# Mutations in a minibinder against nucleoside 2-deoxyribosyltransferase

The target was nucleoside 2-deoxyribosyltransferase from *Falsibacillus albus*.

Target sequence: MVRVFIAAPFFSDEQIDRVHRLETALAKNPYVIDIYSARFHQNEQLPFGSHIWRKTTFEQDLKFLRRADVVVTIRDFTGDCMDSGTAFEVGYAYAMQKPIILIEEKDFPPNLMLVESLHAFFKHVEDMATYNFHQMPAIPYEGPMV

Starting binder sequence: RKYEVVEADVTPDPEDDDFAVIRVKLDGGYRATVFARRLSGDDDGEADYKPLNVLADDDDVDDEDLKKNLKLRAKVN

This is the structural model for those sequences.
């Protein structure tokens, strides 16, 4: 049974839709007991954009990232880029030796740092509904990278 | 459950001192980070704080339970 941290942007409607589909897929997976999705933890009790809001949000996200057993990350930004906040979370997860699952639903080659840090690669968030989080099969990325 | 604060380290927010980050040690050896609003002005160097968000370091301590039950009066740095 595993705790999942979702590392993904949710600034645009497209990004929100993709994160929502991932949340839905993970909720169907019998091995997943907890899902942290930052879009449900936006600290609305604090003045948006204030220093205290930024500090609270940072510490909260990092607490649940440290607590997670696995990170599921989505590359979903301009072109072949990853959102910078997402990239920070992936780097932090790698340093803590947490397995990283990368999902790329668009037709852009992933960056070498993501390819070399990932445990498993998928093209569709819906694959998380059936991924065996108990066995954690490694699924390398085999394609062009940047 | 009620938790006794053994130690509190208050860092007022540099842009708005109505808010603070408070690192606490609790009875039983537990630690937490509290993001709080100052409720009162300084009273002999102390103030009351309303926890707005609480992040316990240990999974054995529930964040919302701690937030609800934590009374926090500490020295203002």
């Amino acid at each position: 049974m595993v705790r999942v941290f979702i590392a993904a942007p949710f600034f645009s409607d497209e990004q929100i839709d993709r994160v929502h589909r991932l949340e839905t897929a993970l909720a169907k997976n019998p091995y997943v007991i907890d899902i942290y999705s930052a879009r449900f933890h936006q600290n609305e009790q604090l003045p948006f954009g204030s220093h205290i809001w930024r500090k609270t949000t940072f510490e909260q996200d990092l607490k649940f990232l440290r607590r997670a057993d696995v990170v599921v990350t989505i590359r979903d930004f301009t072109g072949d880029c990853m959102d910078s906040g997402t990239a920070f979370e992936v780097g932090y997860a790698y340093a803590m030796q947490k397995p990283i699952i990368l999902i790329e639903e668009k037709d852009f080659p992933p960056n070498l740092m993501l390819v070399e840090s990932l445990h498993a690669f998928f093209k569709h968030v819906e694959d998380m509904a059936t991924y065996n989080f108990h066995q954690m099969p490694a699924i390398p990325y085999e394609g062009p990278m940047v | 459950r009620k938790y006794e604060v053994v130690e509190a380290d208050v860092t007022p927010d540099p842009e708005d001192d109505d808010f603070a980050v408070i690192r606490v040690k609790l009875d039983g050896g537990y630690r937490a980070t509290v993001f709080a609003r100052r409720l009162s002005g300084d009273d002999d160097g102390e103030a009351d704080y309303k926890p707005l968000n609480v992040l316990a370091d240990d999974d054995d301590v529930d964040d919302e339970d701690l937030k609800k039950n934590l009374k926090l009066r500490a020295k203002v740095n």

All structures and binding outcomes here were predicted by computer, not measured.

## Design 1: D13->N

D13->N was predicted to impair binding. In the starting binder, this loop aspartate lay against the target's H51 and I52, hydrogen bonding to H51 and to the backbone of I52. The asparagine variant could not be placed reliably, so its contacts were unknown. Asparagine has nearly the same shape but no charge, which suggested that the carboxylate mattered.

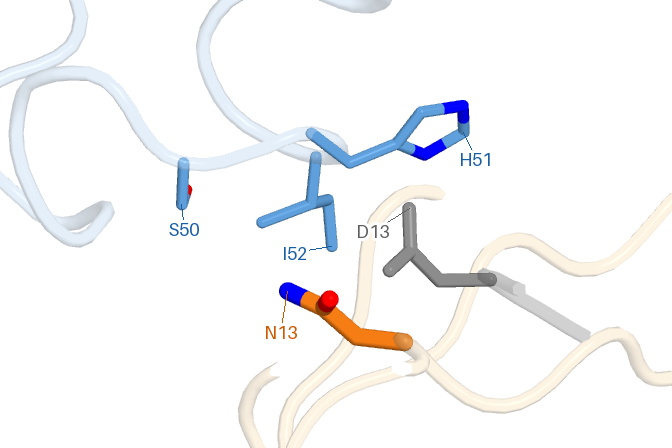
D13->N beside target S50, H51 and I52, with the old side chain in gray, the new one in orange and target residues in blue. In every panel, a dashed line is a polar contact in that particular model; a bond that most other predictions lack is treated as absent in the text.

## Design 2: V21->T

With V21->T, the design ranked about level with the start, which remained the best design so far. Valine, on the binder's second strand, only grazed target I52 and K55, and the similarly shaped threonine did likewise. The added hydroxyl apparently found no useful partner.

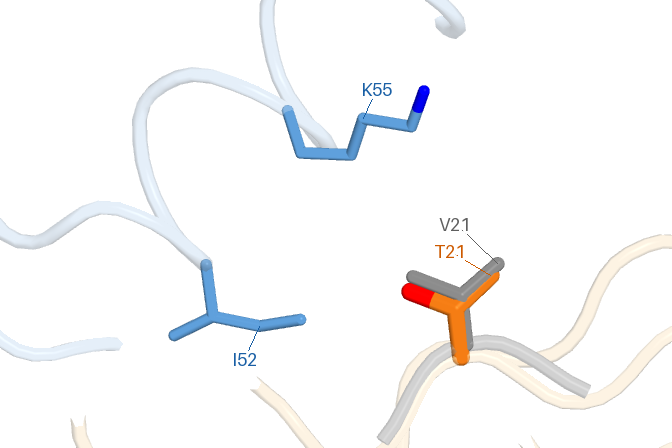
V21->T with target I52 and K55.

## Design 3: E15->D/L52->N/N53->L

The combination E15->D/L52->N/N53->L was a poorer predicted binder than the start. The binder's loop residue E15 had touched target H51 and formed a salt bridge with R54. On its fourth strand, L52 had rested on target L46 and made a backbone hydrogen bond to Q45, while N53 had hydrogen bonded to target N43 and Q60 and touched T56.

The mutations shortened an acid and swapped the polar and nonpolar character of two neighbors. No dependable binding arrangement emerged, and the loss could not be assigned to any one of them.

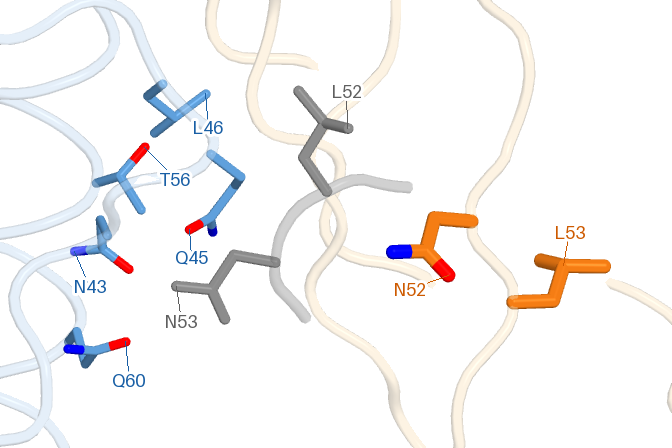
N53->L and L52->N, overlaid on the earlier design's pose, with target N43, Q45, L46, T56 and Q60.

## Design 4: N69->T

The calculation favored N69->T, making this the best design so far. Neither residue at this site in the binder's helix kept up any contact with the target. Elsewhere, binder N53 traded its packing against target T56 for a hydrogen bond and lost its bond to N43, while binder E15 lost its salt bridge to target R54. These shifts did not clearly explain the gain.

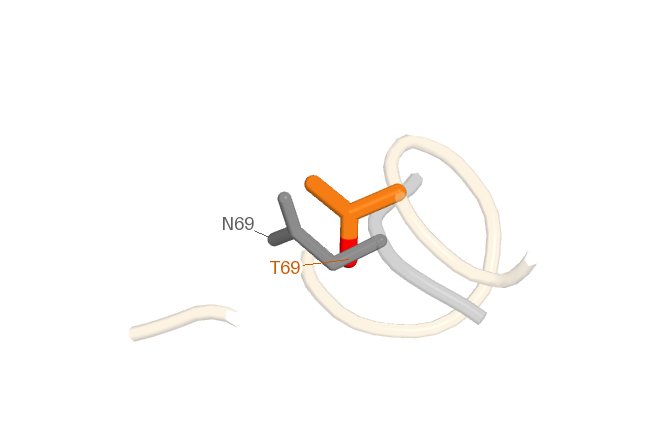
N69->T on the binder, with no target residue near enough to be drawn.

## Design 5: F19->L/F35->L/D59->A

Adding F19->L/F35->L/D59->A to the N69->T design made it rank far lower. The binder's F19, on the second strand, had covered target L46, P47 and I52, and its F35, on the third, had lain against target K55, T56 and E59. Its loop residue D59 had formed salt bridges with target R3 and R67.

The variant had no trustworthy placement. Shrinking two nonpolar side chains while deleting a charge may have disturbed too much at once, but their separate effects were unresolved.

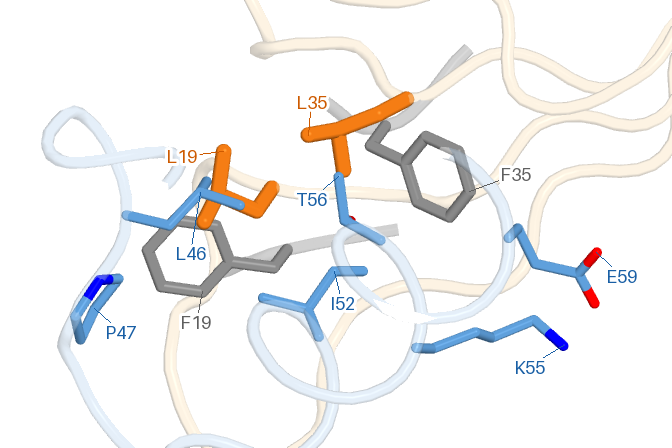
F35->L and F19->L with target L46, P47, I52, K55, T56 and E59.

## Design 6: D13->M

The D13->M variant was predicted to bind worse than the best design so far. Methionine lay against target H51 and I52 but gave up the aspartate's hydrogen bond to H51. Binder F35 also gained contact with target I52, and the contacts of binder N53 rearranged. As with asparagine, the result pointed to a preference for the carboxylate, which extra nonpolar contact did not seem to replace.

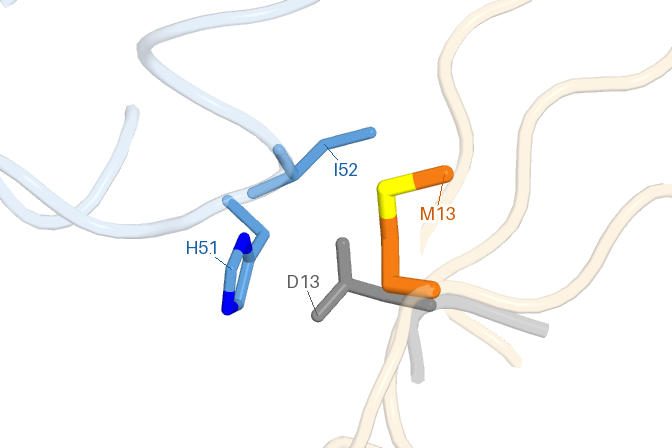
D13->M next to target H51 and I52.

## Design 7: L52->V

L52->V left predicted binding essentially unchanged and was not kept. Valine preserved the backbone hydrogen bond to target Q45 and the contact with L46, and added some packing against Q45. A main-chain bond does not require a particular side chain, which probably helped this strand position tolerate a smaller nonpolar residue.

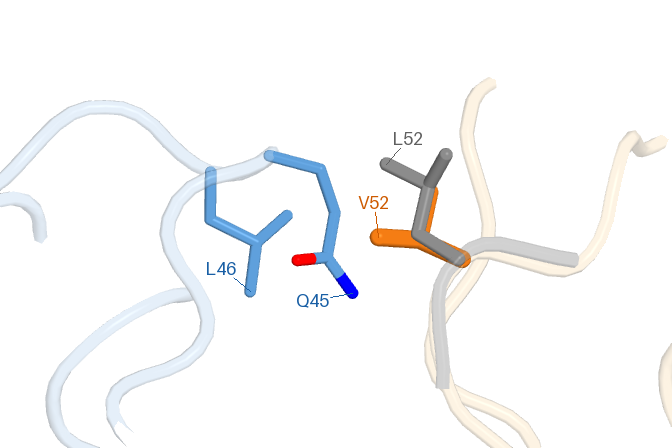
L52->V beside target Q45 and L46.

## Design 8: N53->V

N53->V was predicted to improve binding greatly, and it joined N69->T in the best design so far. Asparagine had hydrogen bonded to target T56 and Q60. Valine gave up those bonds and sat against T56, while binder D13 regained contact with target I52.

Interface hydrogen bonds must repay the cost of stripping water from polar groups, so they are not always a net gain. A compact, nonpolar side chain plausibly fitted this spot better, and valine's beta branching also suits a strand.

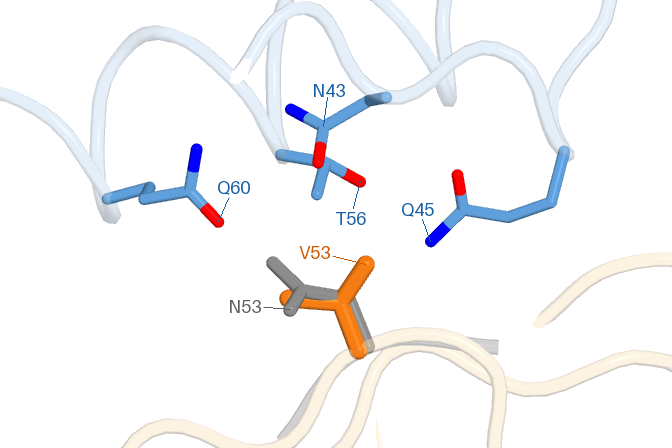
N53->V among target N43, Q45, T56 and Q60.

## Design 9: F35->S/D59->E/K67->V

F35->S/D59->E/K67->V ranked higher, and all three mutations were carried forward. Where binder F35 had spread across target K55, T56 and E59, the small serine touched I52 and T56 and hydrogen bonded to T56. The binder's new E59 kept the salt bridge to target R3 and still lay against R67, though without that salt bridge. Binder position 67, in the helix, had no lasting target contact before or after.

Binder V53 also gained contact with target Q45, and the backbone of binder A56 bonded to target R67, while binder R23 lost its salt bridge to target E59. Removing the bulky ring may have let the sheet settle differently, but no single mutation could be credited.

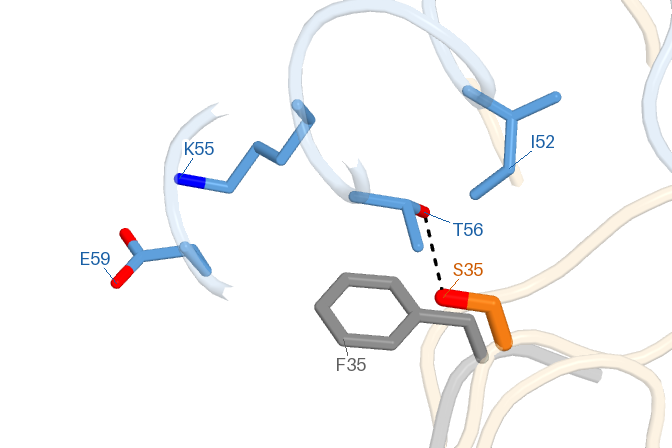
F35->S with target I52, K55, T56 and E59.

## Design 10: P14->F/E15->A/F19->W

The calculation strongly disfavored P14->F/E15->A/F19->W. In the binder's loop, F14 kept proline's contact with target H51 and reached K55, while A15 lost the glutamate's contact with H51. Binder W19 covered the same target residues as F19: L46, P47 and I52.

The unmutated binder D13, however, lost its hold on target H51 and its hydrogen bond to the I52 backbone. Larger rings or the loss of proline's rigidity may have displaced the loop, though the mutations were not tested separately.

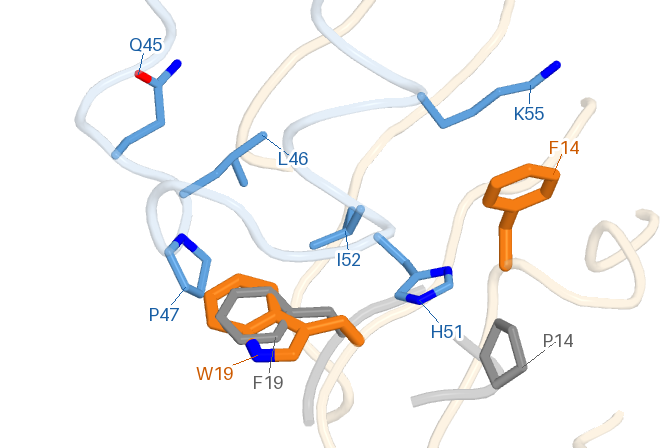
F19->W and P14->F with target Q45, L46, P47, H51, I52 and K55.

## Design 11: V21->T

Tried in the updated binder, V21->T again made no appreciable difference to predicted binding and was left out. Both side chains merely brushed target I52, consistent with a peripheral position.

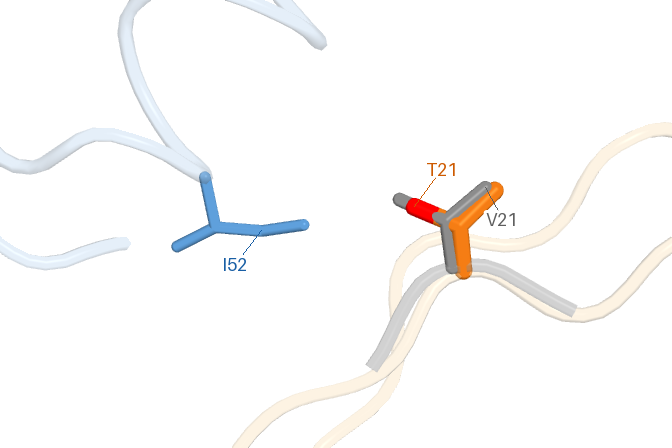
V21->T near target I52.

## Design 12: F19->M

F19->M ranked about the same as the best design so far, so phenylalanine stayed. Methionine retained contact with target I52 but not L46 or P47, while binder V21 came to rest against I52. That contact may have compensated, and an aromatic ring did not appear essential here.

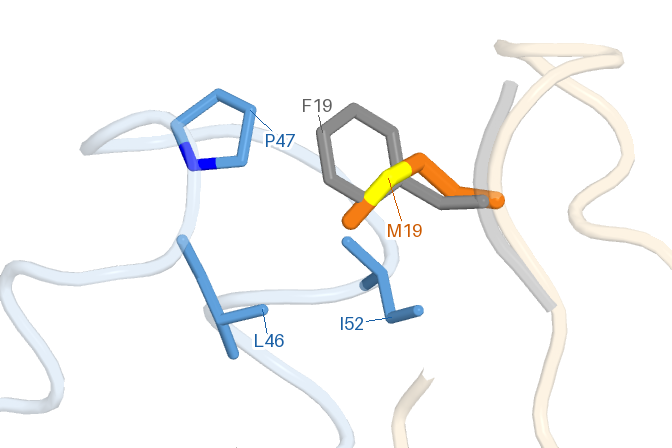
F19->M beside target L46, P47 and I52.

## Design 13: D63->Y

D63->Y produced a much poorer predicted binder. The aspartate, in the binder's helix, had formed a salt bridge with target K63, whereas tyrosine offered only a hydrogen bond. A bulky neutral group was probably a weak substitute for a negative charge facing that lysine.

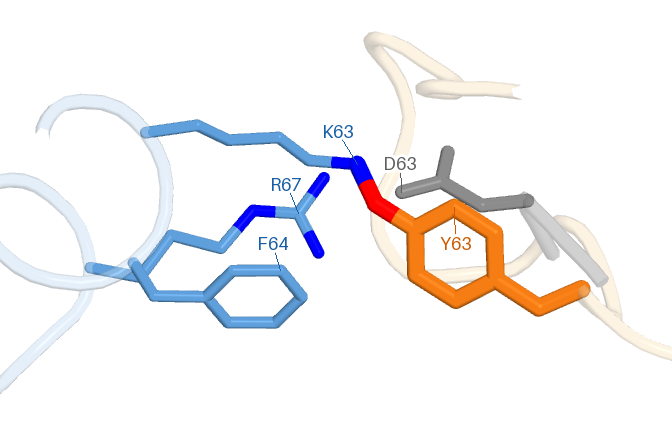
Binder D63->Y with target K63, F64 and R67.

## Design 14: V53->L

V53->L was predicted to impair binding severely. Valine had nestled against target N43, Q45 and T56, and leucine lost the Q45 contact. A restored salt bridge from binder E15 to target R54 and packing of binder V21 against target I52 did not rescue it. Both residues are nonpolar, so leucine's greater size and different branch point were the likely problem.

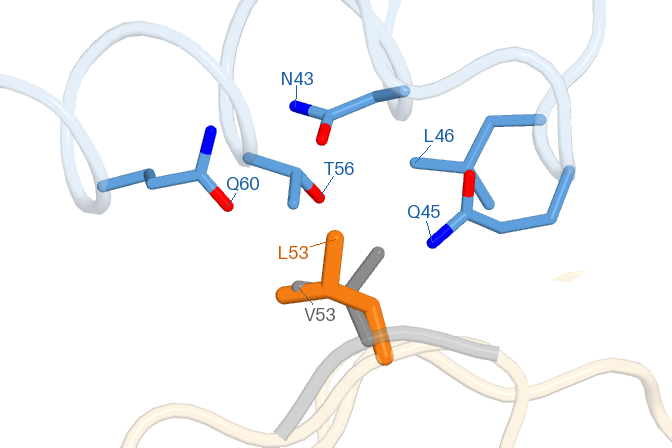
V53->L among target N43, Q45, L46, T56 and Q60.

## Design 15: V53->M

With V53->M, the binder ranked lower than the best design so far. Methionine kept contact with target T56 and reached Q60 but left N43 and Q45. Together with the leucine result, this suggested that the site rewarded valine's compact shape beyond simple hydrophobicity.

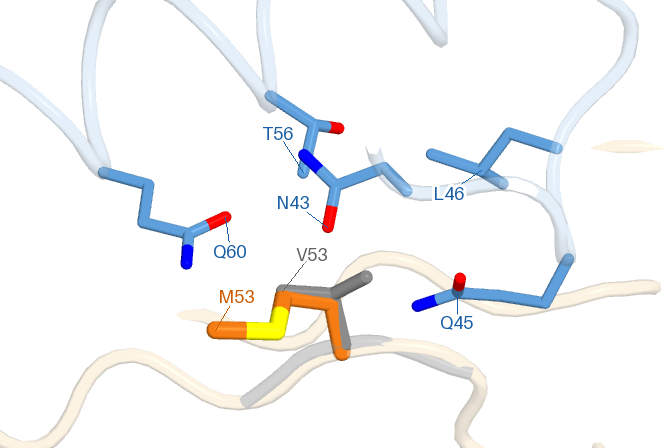
V53->M among target N43, Q45, L46, T56 and Q60.

## Design 16: D13->F

The D13->F variant was predicted to bind far worse. The ring still touched target H51 and I52 but could not reproduce the aspartate's hydrogen bonds, and binder P14 lost contact with H51. Every replacement tried here removed the carboxylate, and phenylalanine's bulk may have added a further penalty.

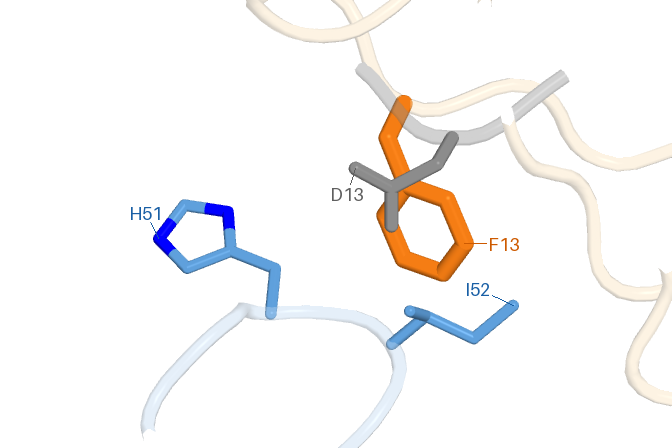
D13->F next to target H51 and I52.

## The final design and what the predictions favor

Design 9 was the best overall. It carried F35->S/N53->V/D59->E/K67->V/N69->T and ranked far higher than the start, with a confidently modelled interface.

Final binder sequence: RKYEVVEADVTPDPEDDDFAVIRVKLDGGYRATVSARRLSGDDDGEADYKPLVVLADDEDVDDEDLVKTLKLRAKVN

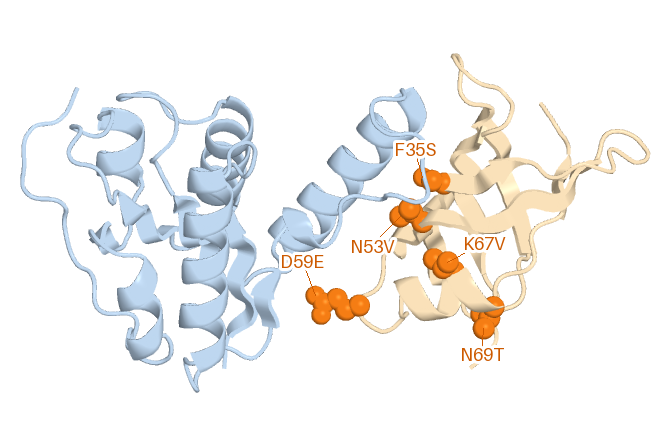
The final complex, with the target in pale blue, the binder in pale orange and side chains that differ from the start as orange spheres.

The predictions most clearly favored three binder residues: aspartate at 13, hydrogen bonding to target H51 and the I52 backbone; a compact valine at 53, against target N43, Q45 and T56; and an acid at 63, paired with target K63.

Around these, the favored binder placed nonpolar F19 on target L46, P47 and I52, and L55 on target E59, Q60 and K63. Its backbone hydrogen bonded through L52, A56 and D58 to target Q45, K63 and R67. Serine at binder position 35, facing target T56, and glutamate at 59, facing target R3, were favored only as a group with K67->V, while the benefit of N69->T remained unexplained. Threonine at binder position 21, methionine at 19 and valine at 52 were tolerated.

The predictions argued against replacing the binder's acids at 13 and 63 with neutral residues, putting a longer or polar side chain at 53, and remodelling the loop region in ways that pull D13 away from target H51.